# Designing a minibinder for a HEPN domain-containing protein

The target is a HEPN domain-containing protein from Bacteroidales.

Target sequence: MRQENGSVRKLRELLDDKIAAVESVMRKGLESASTDYCRFFEWKAAYLYKGELLRGHYRLLRNKVGRTDDVEDLKRYFGDIARYHKERLASGRPAGSGAHPMADTCHALSLECSRQVLKDCLEFSRLLSIGQPEQDVKEENGQPVKHRTNGLKR

Starting binder: MDEEIKKFLEENPVLDVDDPDEIFKKFFKFMDKLEESDMSLETKIEALDIQVQRLAKKFKKRGDEISLFKLGVYYVKFKKFLIEEDKKS

Predicted starting complex, target first:
């Protein structure tokens, strides 16, 4: 029997909305494309490429969030993803001897997506923490009080 | 189609393979050969536009949206590069 955590349910809905928004933009862009792809690319290509990358990232995140209501597991997962993207942004593109110089263009766009995913993962972790105030109250009733250290509570 | 462009496209095929990674390797070679050629800027852009339209149609027909958008990013950057290099001449 599935137990539904309210904060995790809200996160699933948020990710569904983000996926739907990106897919809607991409579908509308492709529907507006004429048979003159060169003109279409000059207006839309970078935006749509980043959109496709973000859709992939959001789908991966949504798959994980869909499999569990364990808030601490999810926060650890988002922390791992955030760390991966922090390291990617700090190092830049791995040295690829023989890589064609034009490949750097798509790499730069993928780094912009990494910045967005990093920001999102930190936000998702905060949203999961805000949704847990009931646990702190129970500990105050019978046990030594722990301060709520996540800014909103204070 | 200009005979000069037709010959260039025939000598520098990109669509004789199916794997997107191999297609882009050939497209990069096509761009290098286009840059090295002594064709006018206008002729180079026309040849580029024709090849990009062919590639875009193939990726669209396959539903390969990531390759379609990647192609567009490369097209815009390379076209800008050709224009800027011509100004130096």
């Amino acid at each position: 029997m599935r137990q539904e955590n309210g904060s995790v349910r809200k996160l699933r809905e948020l990710l569904d909305d983000k996926i739907a928004a990106v897919e809607s933009v991409m579908r509308k862009g492709l529907e507006s494309a004429s048979t003159d792809y060169c003109r279409f690319f000059e207006w839309k290509a970078a935006y749509l490429y980043k959109g496709e990358l973000l859709r992939g990232h959001y789908r991966l995140l949504r798959n994980k969030v869909g499999r569990t209501d364990d808030v601490e597991d999810l926060k650890r997962y988002f922390g791992d993803i955030a760390r991966y993207h922090k390291e990617r942004l700090a190092s830049g593109r791995p040295a690829g001897s023989g890589a064609h110089p034009m490949a750097d263009t798509c790499h730069a766009l993928s780094l912009e997506c990494s910045r967005q995913v990093l920001k999102d993962c930190l936000e998702f972790s905060r949203l999961l923490s805000i949704g847990q105030p009931e646990q702190d109250v129970k500990e105050e009733n019978g046990q030594p009080v722990k301060h709520r250290t996540n800014g909103l509570k204070r | 189609m200009d005979e000069e462009i037709k010959k260039f496209l025939e000598e520098n095929p990109v669509l004789d393979v199916d794997d997107p990674d191999e297609i882009f390797k050939k497209f990069f070679k096509f761009m290098d050969k286009l840059e090295e050629s002594d064709m006018s800027l206008e002729t180079k852009i026309e040849a580029l536009d024709i090849q990009v339209q062919r590639l875009a149609k193939k990726f669209k027909k396959r539903g390969d949206e990531i390759s379609l958008f990647k192609l567009g990013v490369y097209y815009v950057k390379f076209k800008k590069f050709l224009i800027e290099e011509d100004k130096k001449s």

All structures and binding effects described here are computed predictions, not experimental results.

## Binder helices 2 and 4 against target F41 and H100–C106

The first candidate carries D32F+V76I, and predicted affinity decreases sharply. Binder D32, on helix 2, hydrogen-bonds to target H100; phenylalanine still touches that histidine but cannot make the bond. On helix 4, I76 keeps valine's contacts with target F41 and E42. The lost hydrogen bond is a plausible cause, though the larger isoleucine may contribute. The starting design remains the template, the best design so far and the basis for the next candidate.

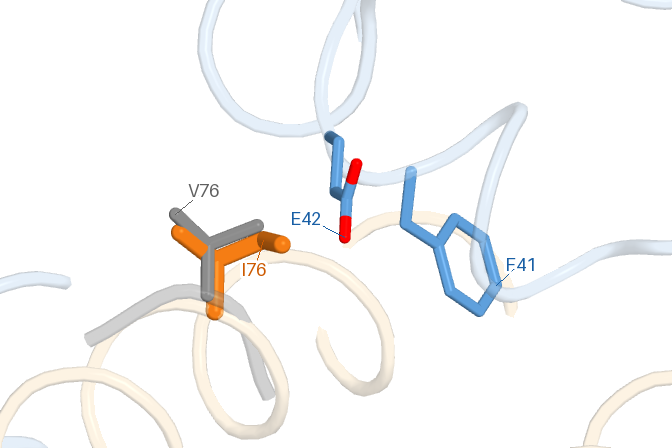
V76I beside target F41 and E42, with the old side chain in gray, the new one in orange and target residues in blue. In every panel, a dashed line is a polar contact in that particular model; the discussion ignores those that don't recur across predictions.

F28L+V73I is predicted to weaken binding. Binder L28 still meets target H100 and M102, and I73 occupies valine's site among target A45, A46, Y49, T105, C106 and L109. The unchanged partners leave the result unexplained, although either the missing ring or the extra methyl group could alter the fit.

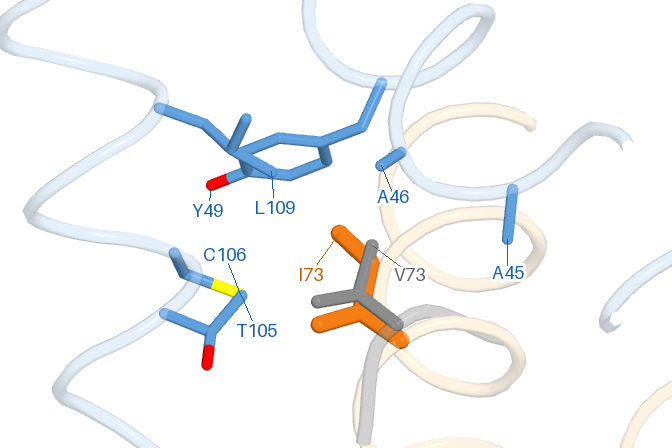
V73I among target A45, A46, Y49, T105, C106 and L109.

With G72A+Y74L, predicted affinity decreases steeply. Binder G72 only grazes target F41 and A45, whereas alanine rests against both. Leucine at 74 retains target M102 and C106 but loses tyrosine's contact with A103. Glycine may be valuable because it lets helix 4 lie close to the target, and leucine may cover less surface than a ring; this pair cannot separate the two effects.

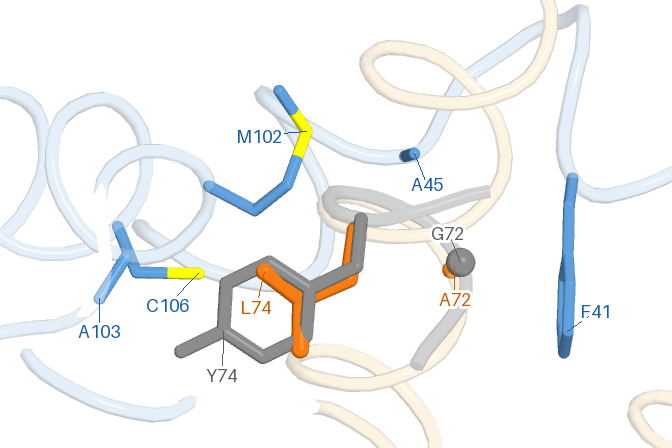
Y74L and G72A with target F41, A45, M102, A103 and C106.

For L68A+Y74F, the prediction is weaker binding. Binder L68 lies against target Y37 and F41, but alanine loses the first ring and hardly reaches the second. F74 keeps all of tyrosine's partners. Reduced hydrophobic coverage at 68 is the more visible change, though removing the hydroxyl at 74 may also matter.

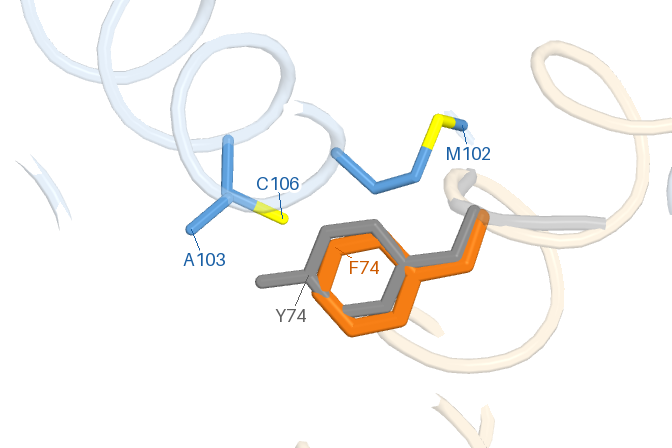
Y74F next to target M102, A103 and C106.

## Helix 4 along target Y49

F69P+Y74E is predicted to weaken binding substantially. Binder F69 spans target L30, L48, Y49 and E52, while proline reaches only the leucines. Proline also lacks the backbone NH used in helical hydrogen bonding, so it may distort helix 4. At 74, a charged glutamate makes no lasting contact with the largely nonpolar patch that tyrosine covered.

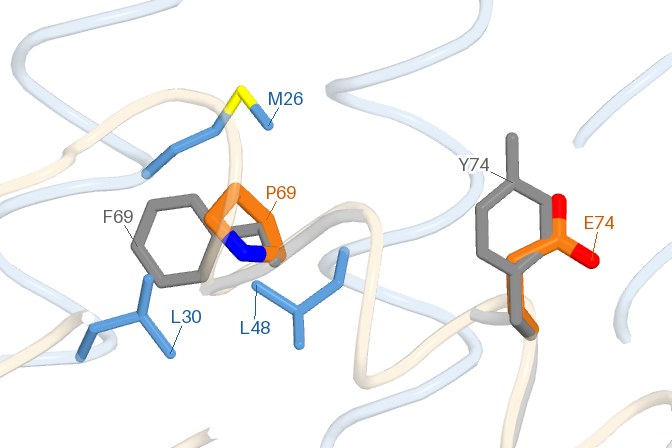
F69P and Y74E, with the old binder laid onto the new pose and target M26, L30 and L48 drawn.

Predicted affinity decreases with I66V+G72A. Shortening binder residue 66 preserves its contact with target E52 but gives up Y49. A72 again touches target F41 and A45, while binder V76 loses target E42. Both candidates with alanine at 72 have fared poorly, which hints that there is little room here, although each carries another mutation.

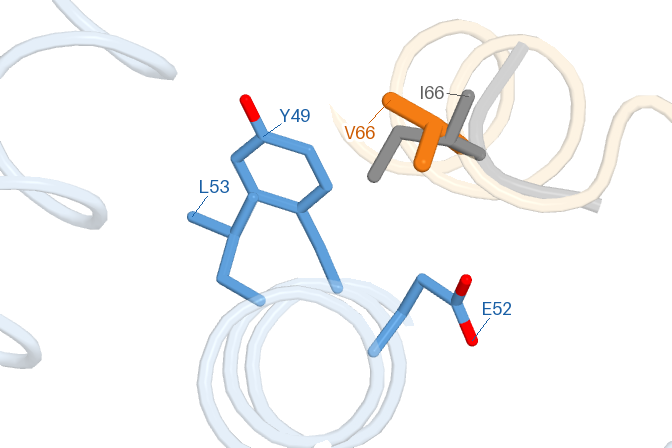
I66V near target Y49, E52 and L53.

V73A+K79S brings a large decrease in predicted affinity. No reliable bound arrangement emerges, so the new contacts cannot be read. In the template, V73 fills the site between target Y49 and the T105–L109 stretch, and binder K79 forms a salt bridge with target E42. Alanine would probably leave a cavity, and serine cannot supply the positive charge.

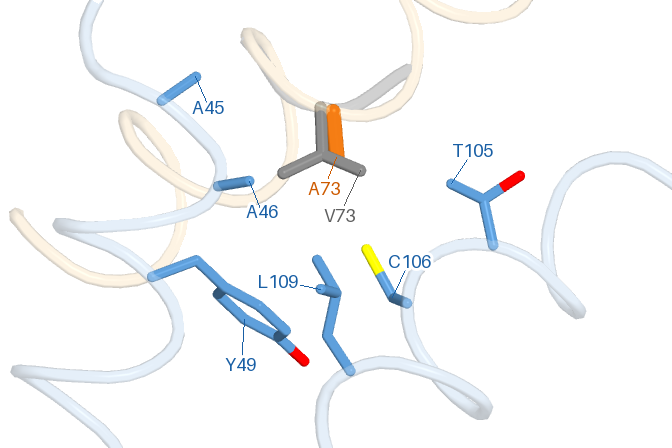
V73A laid onto the template's pose, with target A45, A46, Y49, T105, C106 and L109.

The next candidate, F28Y+V73L, is predicted to weaken binding. Binder Y28 keeps target H100 but exchanges M102 for A99, perhaps because its hydroxyl favors a different ring placement. L73 has the same neighbors as valine. Smaller and larger residues at 73 have now appeared in poorer candidates, suggesting a site sensitive to shape, though none was tested alone. The template is still the starting design.

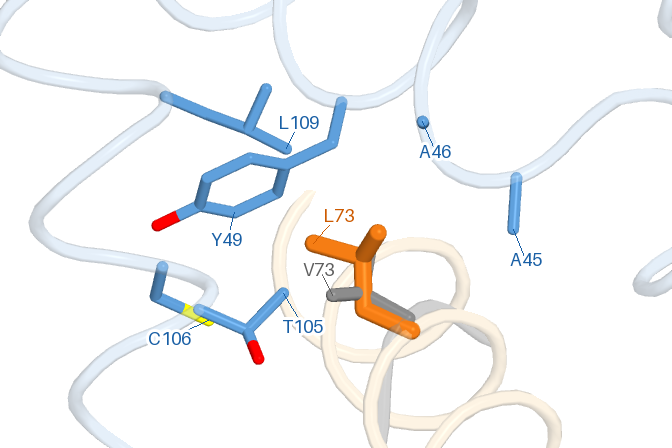
V73L surrounded by target A45, A46, Y49, T105, C106 and L109.

## Helix 3 and target D36–C38

Q53E+Y75A leaves predicted affinity essentially unchanged. Binder Q53 hydrogen-bonds to target D36 and the backbone of Y37. Glutamate loses the D36 bond and sits near that residue's negative charge, but bonds to the backbone of both Y37 and C38. A carboxylate suits the exposed NH groups often found where a helix begins. Meanwhile, binder A75 gives up tyrosine's contacts with target C38 and F41. A gain and a loss may cancel, or both may be minor; the template stays.

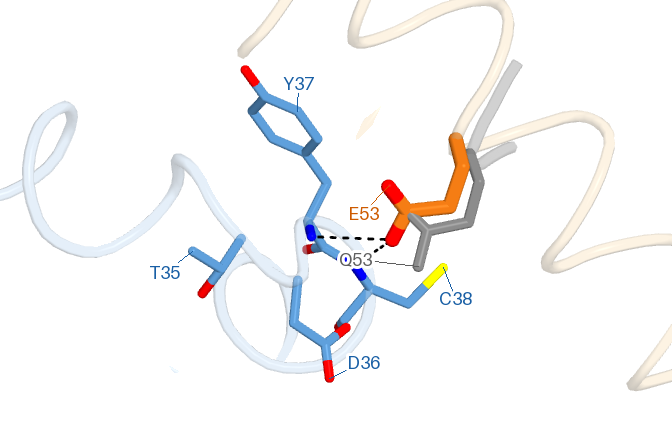
Q53E with target T35, D36, Y37 and C38.

When the pair is Q53E+I66L, predicted affinity increases. Binder E53 again bonds to the backbone of target Y37 and C38, this time with binder Y75 intact. L66 keeps isoleucine's partners, target Y49 and E52, and leucine generally suits a helix better. Binder E65 also gains a salt bridge with target R55, but that appears in several poorer candidates and explains little. Either mutation could be responsible, and both enter the template.

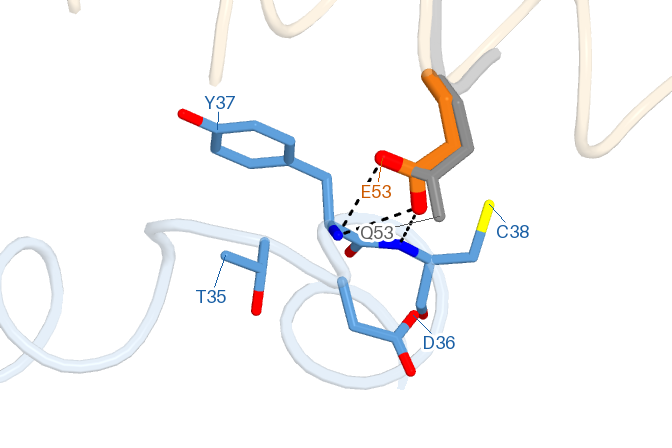
Q53E alongside target T35, D36, Y37 and C38.

F28Q+A56V is predicted to weaken binding relative to this new template. The polar glutamine at binder 28 keeps target H100 but loses the hydrophobic contact with M102. Binder V56 touches target Y37 and F41, as alanine did, yet nearby binder E53 loses its contacts with target Y37, including the backbone hydrogen bond. The bulkier valine may be nudging helix 3 out of place.

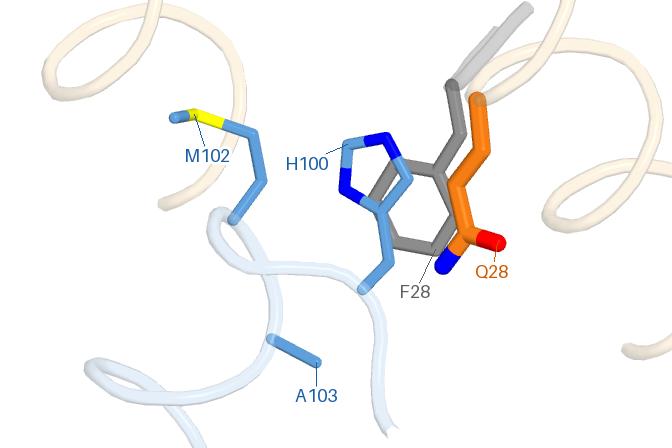
F28Q near target H100, M102 and A103.

## Around target L30, Y37 and E52

L68F+K70G is predicted to strengthen binding. Binder F68 retains target Y37 and F41 and extends to L30 and F40, setting its ring in a largely aromatic patch. Glycine at 70 gives up most of lysine's contact with target Y49 and C106, and binder K60 gains a hydrogen bond to the backbone of target A33. Fuller hydrophobic coverage at 68 would fit the earlier result with alanine, though K70G may help too. Both mutations are carried forward.

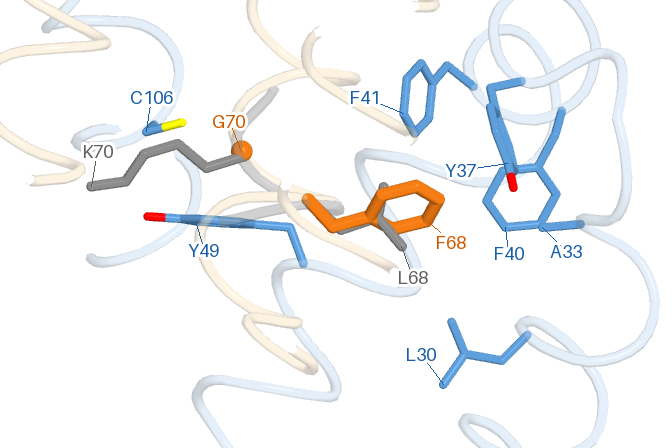
L68F and K70G with target L30, A33, Y37, F40, F41, Y49 and C106.

A large decrease in predicted affinity follows E53Q+K77A. Back at binder 53, glutamine bonds to the backbone of target T35, Y37 and C38 and removes the like-charge pairing with D36. Binder A77 still touches target M102 and T105. These contacts do not account for so large a drop. Glutamate may make stronger backbone bonds, or lysine's long side chain may cover the target better than alanine.

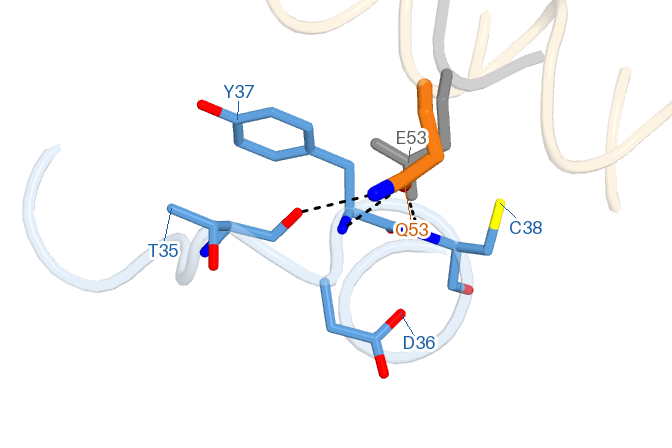
E53Q beside target T35, D36, Y37 and C38.

With E65R+F81L, predicted affinity increases. Binder E65 has a salt bridge with target R55 but lies close to the negatively charged target E52. Arginine reverses this arrangement: it rests against E52, keeps target L30 and brings a like charge near R55. Neither residue at binder 81 touches the target consistently. Complementing E52 may therefore matter more than pairing with R55, although an indirect effect of F81L is possible. This candidate becomes the template.

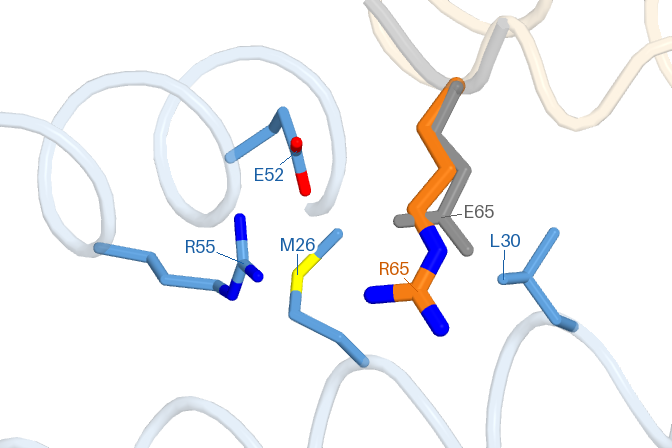
E65R among target M26, L30, E52 and R55.

R65Q+F69I is predicted to weaken binding greatly. Binder Q65 hydrogen-bonds to target E52 but has no charge to complement it. In this template, F69 reaches target M26, L30, F40, L48, Y49 and E52; isoleucine retains only L30, L48 and Y49. Neighboring binder L66 also loses target E52 and L53. As with proline at 69, the ring's reach is lost, and this end of helix 4 appears less well seated.

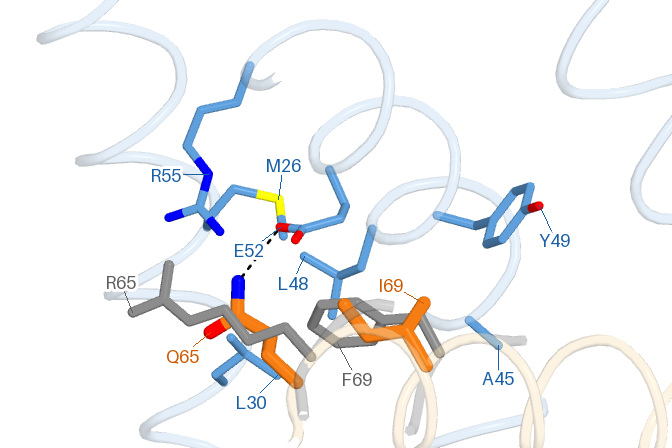
F69I and R65Q with target M26, L30, A45, L48, Y49, E52 and R55.

For K57F+G72I, predicted affinity decreases. Binder K57 only brushes target Y37, and phenylalanine finds no stable partner. I72 touches target Y37 and F40 instead of glycine's neighbors, F41 and A45. On helix 3, binder D49 and V52 lose target C38, and V52 also loses F41. This rearrangement suggests that a side chain at 72 shifts the binder, so new contacts there come at a cost elsewhere. The template is retained.

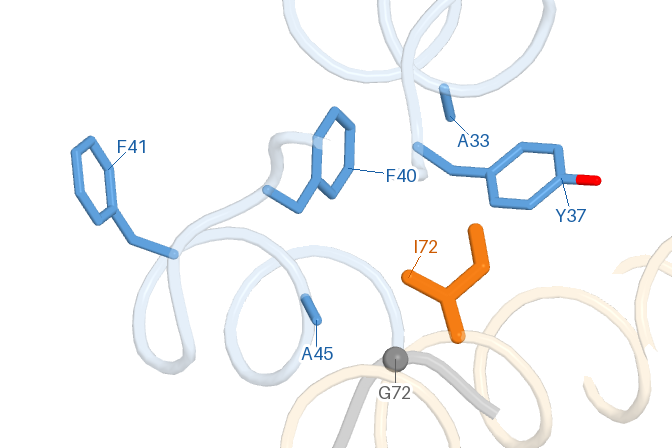
G72I near target A33, Y37, F40, F41 and A45.

## The whole interface

The best design is the template carrying Q53E+E65R+I66L+L68F+K70G+F81L. Its predicted affinity is far higher than that of the starting design, and its interface is modelled with confidence.

Final binder: MDEEIKKFLEENPVLDVDDPDEIFKKFFKFMDKLEESDMSLETKIEALDIQVERLAKKFKKRGDRLSFFGLGVYYVKFKKLLIEEDKKS

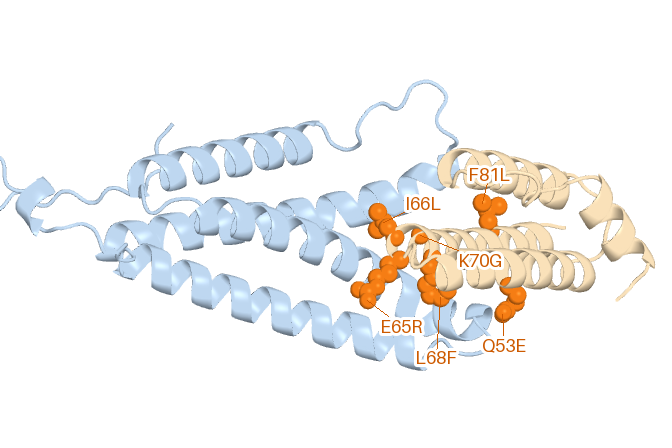
The final complex, with the target in pale blue, the binder in pale orange and side chains that differ from the start as orange spheres.

## What this target wants from a binder

The predictions favor a closely fitted hydrophobic face on binder helix 4, although paired mutations make each single-position preference an inference. Phenylalanines at 68 and 69 cover the target surface around L30, Y37, F40, F41 and Y49, with leucine at 66 alongside. Valine suits the site at 73, and tyrosine at 74 covers target M102, A103 and C106. Helix 2 supports this side with phenylalanine at 28.

Around that core, the favored binder side chains are charged: E53 toward the backbone of target Y37 and C38, R65 beside target E52, K79 paired with target E42, D32 bonded to target H100, and K77 lying along target M102 and T105.

The predictions argue against adding bulk at binder A56 or G72, resizing V73, shortening residues 66 or 68, and replacing the rings at 28, 69 or 74. They also disfavor proline within helix 4 and a negative charge against the target's M102 patch.